Client: My target is a bacterial PCRF domain-containing protein: MSVQMVIELREKQGAQPILQAIESYKARLRASIERTQRRLAQFEQRYGVDTAHFLQEMAAEDLEGGDLEYVEWAGEAKLLEGLEAELMELEHARYQLP

The starting design is an 81-residue minibinder: PPRRFRRRFFRRLYKLYRRLRKYLRELEAELAAEADDADDDDEEEEIFDLQRRIRRVQGMLEFLEEALKEFEREVRRRRRQ

In silico complex, binder last:
Amino acid sequence: MSVQMVIELREKQGAQPILQAIESYKARLRASIERTQRRLAQFEQRYGVDTAHFLQEMAAEDLEGGDLEYVEWAGEAKLLEGLEAELMELEHARYQLP
Amino acid sequence: PPRRFRRRFFRRLYKLYRRLRKYLRELEAELAAEADDADDDDEEEEIFDLQRRIRRVQGMLEFLEEALKEFEREVRRRRRQ
Repeated sequence: MSVQMVIELREKQGAQPILQAIESYKARLRASIERTQRRLAQFEQRYGVDTAHFLQEMAAEDLEGGDLEYVEWAGEAKLLEGLEAELMELEHARYQLP
Repeated sequence: PPRRFRRRFFRRLYKLYRRLRKYLRELEAELAAEADDADDDDEEEEIFDLQRRIRRVQGMLEFLEEALKEFEREVRRRRRQ
């Protein structure tokens, strides 16, 4: 089930700044996703496994940085998941303009 | 059993949890201060970055909370035996 948001404007030119703000936010999400992917790749290179394997098979004591490193790696993975989900929602949003 | 964290390190894990909770509160206070003063594009970028950092710390805390709750449940079960 989709939901709708209605924004009533005095003049049609008012829509352009709103659309630009949304596209600017999406660009920030993409940049953050790329940064998060690079941080995950650094963990993966250090330990020679991908993040899915880490989450499935490894424990904090397997890591040189222990508990803190574990939650840093797992936290980056969870952040990536949330950022990607948010971007997907915004990319599927449809606009109707006069 | 906690496959991610060892129960014998409960106190150390709990200290880490408290440190991250304190850091989260500091980030939230910083975000509130930036939101009150946000008038331009540079502050919008800082607000976005603070929100990102908050999300990251919340995710880290979720893993710790799950582990600490499981440890406490295990202690209660053993005392009842």

What does the site look like?

Consultant: It is mostly helical. The binder's second helix runs from target Y25 and R28, past L79, to V71 and A74, with charged target residues such as R35, E76, K78 and E86 alongside. The binder's first helix lies against target D67 and L68, and its N-terminal loop reaches target A60, E61 and Y70. All structures and binding effects here come from computation, not measurement. Each round is compared with the parent sequence, meaning the best design so far.

Client: What does L64→V, in the second helix, do?

Consultant: Predicted affinity falls sharply. Both leucine and valine rest against target V71, so the contacts alone don't explain it. Valine is shorter and less comfortable in a helix, which may loosen the fit.

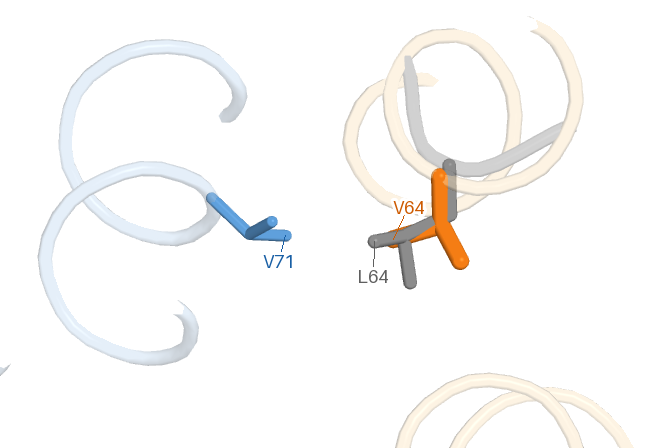
L64→V beside target V71, with the old side chain gray, the new one orange and the target's residues blue. Dashes in these pictures mark polar contacts in a single prediction; the discussion ignores those that don't recur across predictions.

Client: And R8→K, in the first helix?

Consultant: It is predicted to bind much worse. Arginine only grazes target E61, and lysine keeps the charge but finds no lasting partner. Elsewhere, binder R56 settles against target E76, while binder F48 leaves target S32. These small changes don't account for so large an effect.

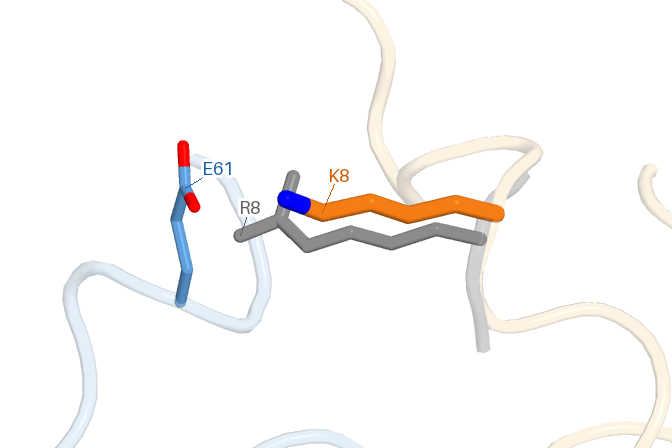
R8→K, shown with target E61.

Client: What about R6→Y + L16→N + E44→Q + R55→Y, spanning the loop and both helices?

Consultant: That is far less likely to bind, by the model, and it cannot be placed reliably on the target. In the parent sequence, R6 forms a salt bridge with target E61, L16 lies against target D67 and L68, and E44 skims target R28. Binder R55 hydrogen-bonds to target Y25, leans on L79 and pairs with E86. Removing charge pairs and a hydrophobic side chain plausibly hurts, but no single mutation can be blamed.

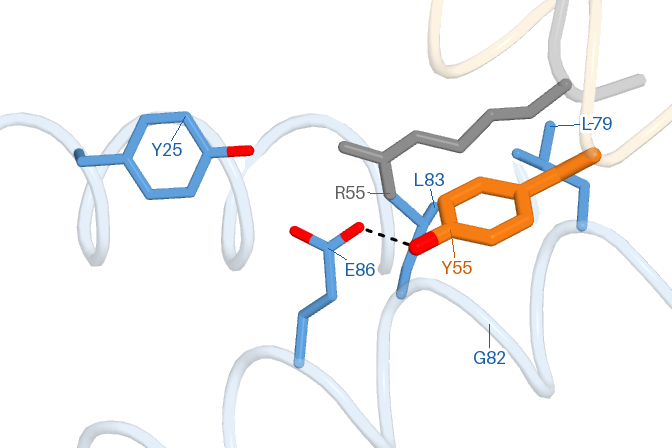
R55→Y among target Y25, L79, G82, L83 and E86.

Client: How does R3→Y fare, in the N-terminal loop?

Consultant: Predicted affinity is lower. Arginine brushes target A59, whereas tyrosine holds no contact. Binder R4 loses its backbone hydrogen bond to target A60, and binder F5 also leaves A60. The aromatic ring may unsettle the loop in a way that new contacts, such as binder L16 with target V71, don't offset.

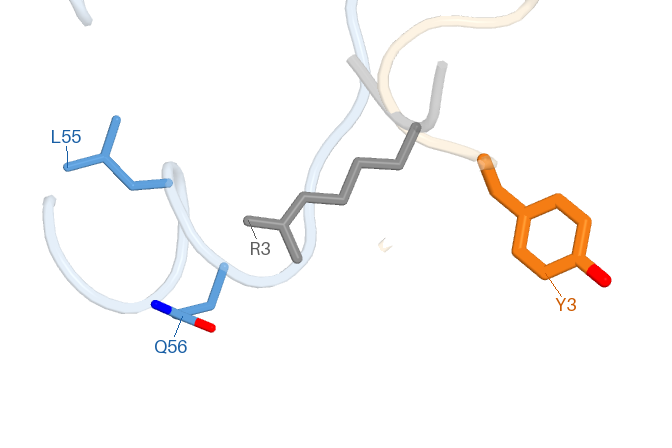
R3→Y, with target L55 and Q56.

Client: Suppose the loop and both helices change through R3→K + L13→Y + D49→S + F63→M?

Consultant: The result is a large predicted loss, with no dependable model of the complex. Beforehand, binder L13 sits against target D67 and binder F63 against target A74, while R3 and D49 lightly touch target A59 and R35, respectively. Flexible methionine may replace the flat ring poorly, but its effect can't be separated from the others.

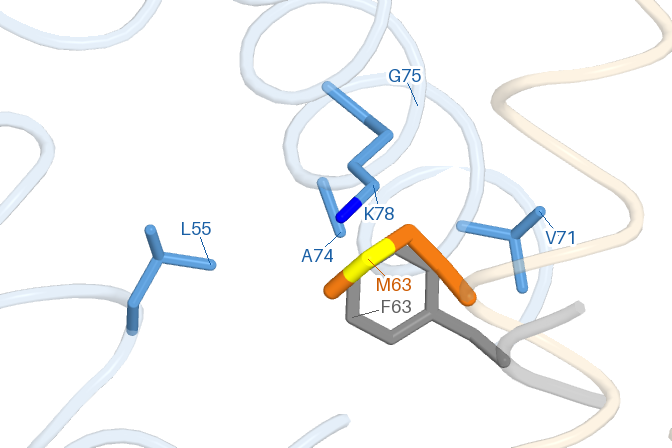
F63→M amid target L55, V71, A74, G75 and K78.

Client: What happens with F5→L + R6→N + L13→Y + E44→Q, in those same segments?

Consultant: Predicted affinity is much lower. Binder F5 originally nestles among target A60, D67, Y70 and V71, and R6 pairs with target E61. Neither replacement keeps a stable contact. Binder Y13 still meets target D67, and Q44 remains at the edge of target R28. The binder shifts, and its R4 lets go of target A60 and Y70. A detached loop is a possible cause, though the mutations aren't isolated.

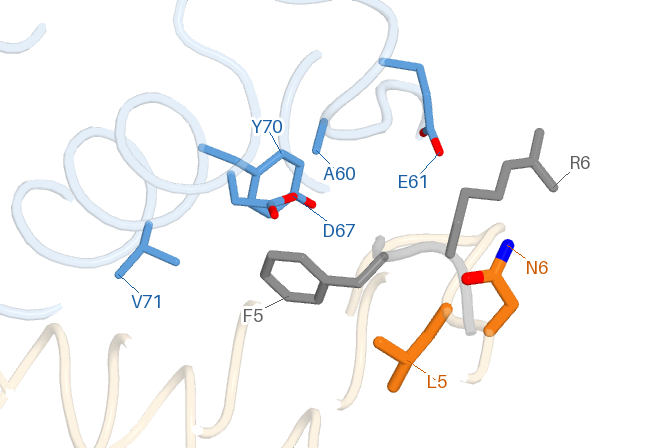
F5→L + R6→N, with target A60, E61, D67, Y70 and V71.

Client: E45→K reverses a charge in the second helix. What follows?

Consultant: Predicted affinity is about the same. The salt bridge to target R28 gives way to a glancing touch, and binder R55 loses its hydrogen bond to target Y25. That bridge seems to contribute little, as is common where water competes for the charges.

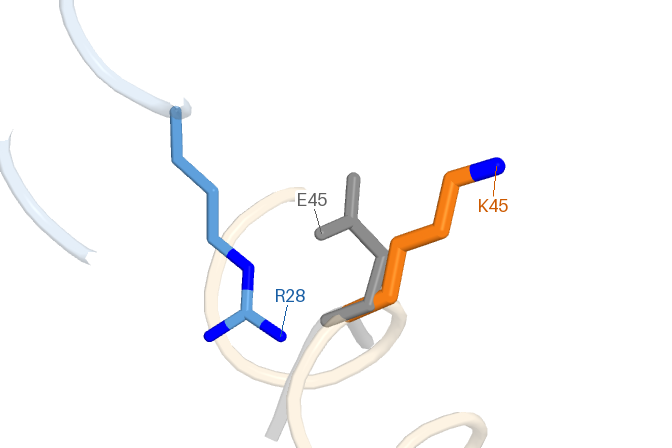
E45→K next to target R28.

Client: And E45→D?

Consultant: It is predicted to bind about as well as the parent sequence. The shorter acid preserves the salt bridge with target R28. Since neither keeping nor reversing the charge matters much, the position looks tolerant. E45 stays.

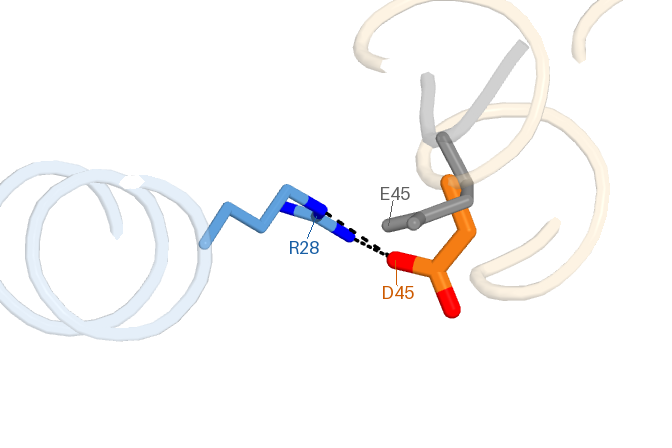
E45→D next to target R28.

Client: What about G59→D, further along that helix?

Consultant: By the model, it is much less likely to bind. Glycine just reaches target K78, and the variant has no trustworthy bound arrangement. An acid might seem a natural partner for that lysine, but the helix may pass too close to the target to fit it.

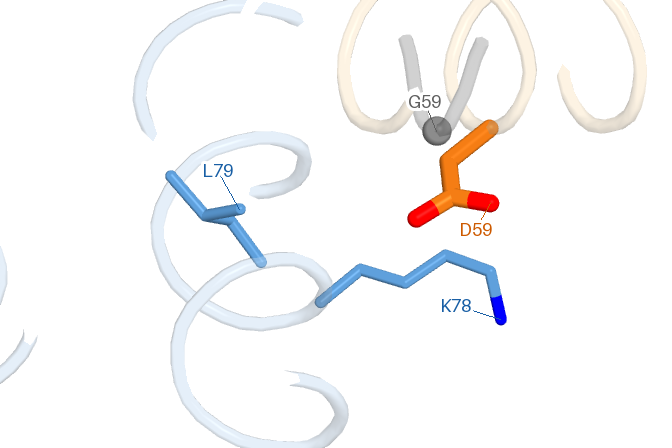
G59→D laid onto the parent sequence's pose, with target K78 and L79.

Client: Does F48→V, also in the second helix, change anything?

Consultant: Predicted affinity holds roughly level. Phenylalanine lies across target Y25, R28, L29 and S32, while the smaller valine engages none of them steadily. The binder repositions: R4 releases target A60 and Y70, but F9 reaches target A60 and R12 pairs with target E61. The new contacts may compensate. The parent sequence keeps F48.

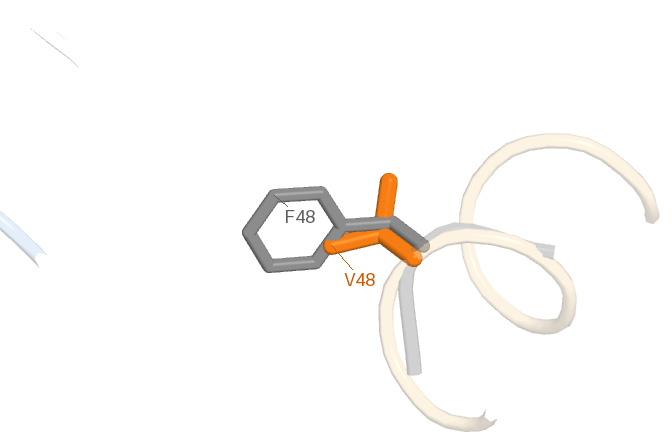
F48→V, with the old binder laid onto the new pose.

Client: And E44→R, a helical turn earlier?

Consultant: There is no real predicted gain or loss. Either side chain only skims target R28, so the position is probably too peripheral for its charge to count.

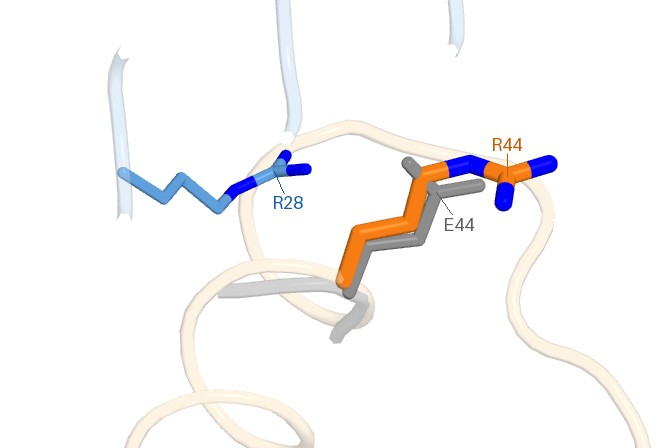
E44→R near target R28.

Client: Back in the first helix, how does R8→Y do?

Consultant: Predicted affinity falls steeply. The faint touch on target E61 disappears, and binder R4 and F5 leave target A60 as binder F9 moves onto it. Lysine also fares badly here, so charge alone seems insufficient. Arginine's shape or hydrogen bonding may matter, though its contacts don't show how.

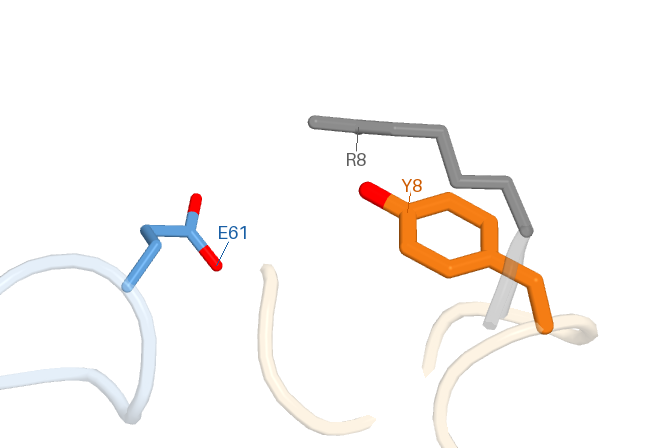
R8→Y, shown with target E61.

Client: What of R4→I, in the loop?

Consultant: It is predicted to bind worse. R4 makes a backbone hydrogen bond with target A60, and both leans on and hydrogen-bonds to target Y70. Isoleucine keeps none of this. The binder moves, and its F5 comes away from target A60, D67 and Y70. A branched, nonpolar side chain may suit this loop arrangement poorly. The starting design remains the parent sequence.

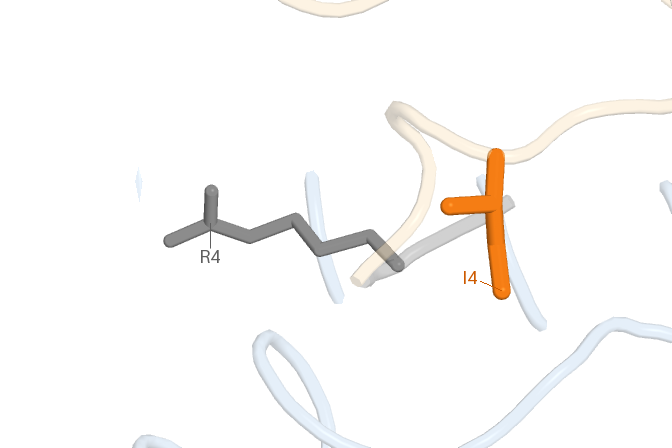
R4→I, with the old binder superimposed on the new pose.

Client: How about D49→E, in the second helix?

Consultant: Predicted affinity rises. Aspartate hardly reaches target R35, whereas glutamate forms a salt bridge with it. The extra methylene probably brings the same negative charge within pairing distance. D49→E enters the parent sequence.

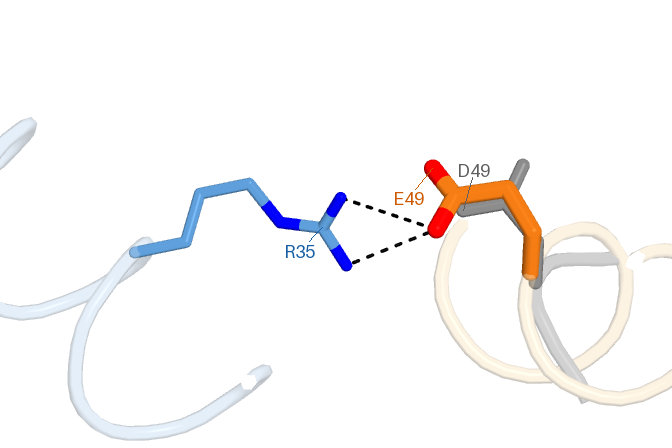
D49→E beside target R35.

Client: What comes of P2→R + F5→L + F9→E + R52→Y, across the loop and both helices?

Consultant: Together they give a predicted gain, and all are carried forward. In the parent sequence, R52 hydrogen-bonds to target S32 and T36 but puts a positive charge near target R35 and R39. Tyrosine fits against target S32, R35 and L79 and hydrogen-bonds to T36, including its backbone, without that repulsion.

At the other end, binder position 2 trades a light touch on target Q56 for one on L55. Binder L5 merely brushes target Y70, and E9, replacing an unengaged phenylalanine, sits near the like-charged target E61. Binder R3 gains hydrogen bonds to the backbone of target L55 and M58 as R4 releases target A60 and Y70. Relief of repulsion is an attractive explanation, but the credit belongs to the set.

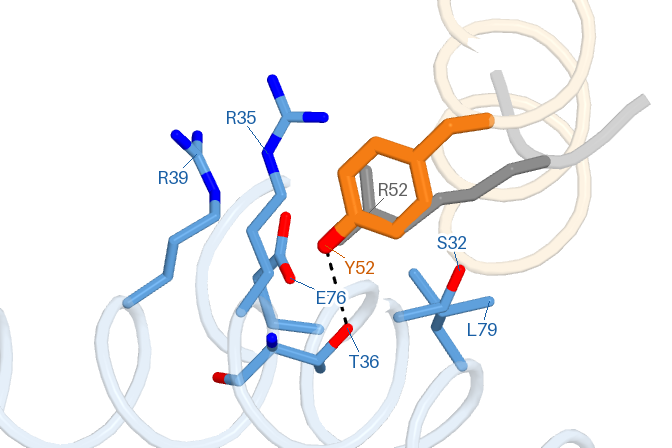
R52→Y among target S32, R35, T36, R39, E76 and L79.

Client: And G59→Q, in the second helix?

Consultant: That brings a large predicted loss. Glycine lightly touches target G75, K78 and L79, and glutamine presses against them. The binder's loop also switches its backbone bonding from R3 back to R4. Added contact need not help: taken with aspartate, this suggests there is little room here for a side chain, charged or neutral.

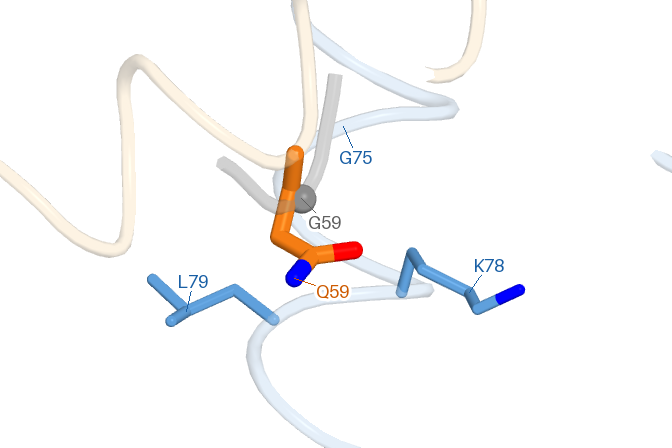
G59→Q with target G75, K78 and L79.

Client: What does P1→H do at the N-terminus?

Consultant: It leaves predicted affinity essentially unchanged. Proline and histidine both just graze target L55 and Q56, as might be expected at a mobile chain end. P1 stays.

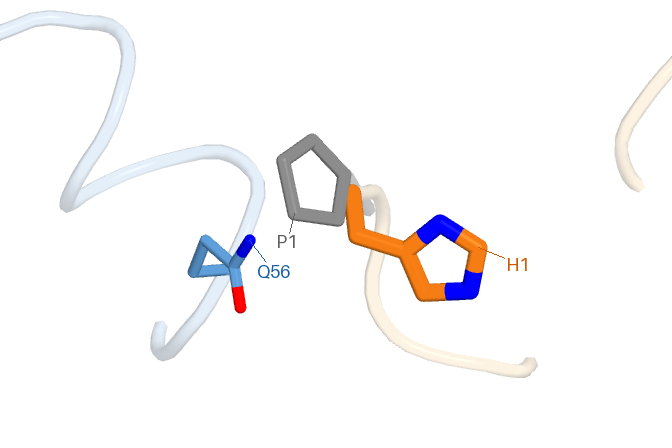
P1→H near target Q56.

Client: How does F48→Y fare in the second helix?

Consultant: It is about equally likely to bind, by the model. In this parent sequence, F48 rests on target R28. Tyrosine keeps that contact and adds a hydrogen bond to target S32, which may only repay the cost of taking its hydroxyl out of water. F48 is kept.

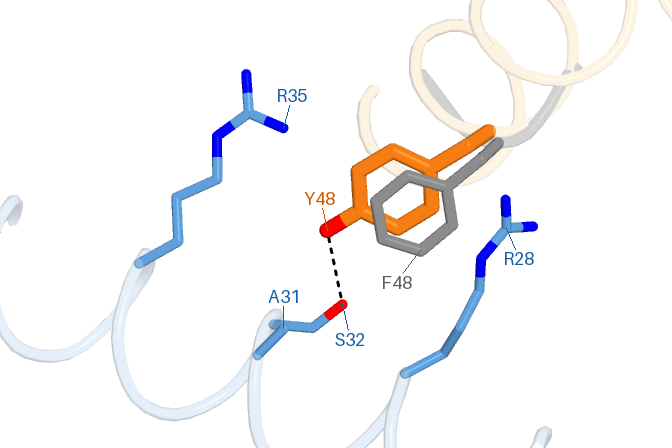
F48→Y with target R28, A31, S32 and R35.

Client: Which design comes out best overall?

Consultant: The one carrying P2→R + F5→L + F9→E + D49→E + R52→Y, which is predicted to bind better than the start and has a confidently modelled interface: PRRRLRRREFRRLYKLYRRLRKYLRELEAELAAEADDADDDDEEEEIFELQYRIRRVQGMLEFLEEALKEFEREVRRRRRQ

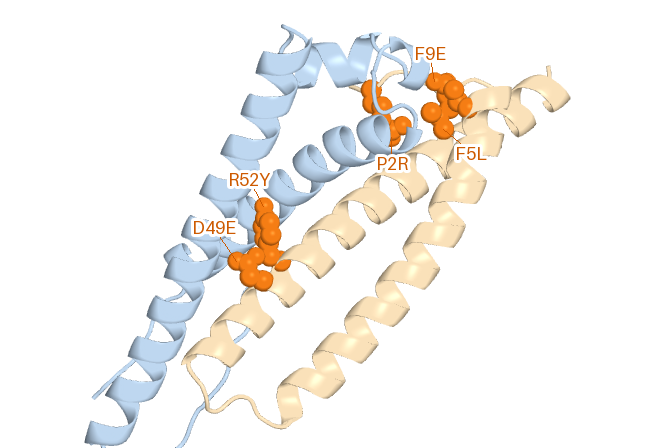
The whole final complex, with the target pale blue, the binder pale orange and side chains that differ from the start as orange spheres.

Client: So what does this target want from a binder?

Consultant: The predictions favor a close-fitting helix with hydrophobic contacts flanked by matched charges. Binder L13, L16, M60, F63 and L64 cover the target stretch from D67 to A74, with leucine preferred to valine at 64. Glycine suits binder position 59, opposite target G75, K78 and L79.

Near target R35 and R39, they favor glutamate at binder 49 and possibly a neutral, hydrogen-bonding aromatic at 52, though tyrosine appears there only in combination. Binder arginines meet the target's acids: R12 with E61 and D67, R55 with E86, and R56 with E76. Binder E66 pairs with target K78, and binder R3 ties the loop to the target's backbone.

Binder positions 1, 44, 45 and 48 tolerate the single mutations tried. The predictions argue against aspartate or glutamine at 59, tyrosine at 3, isoleucine at 4, and lysine or tyrosine in place of R8, however little that arginine appears to touch.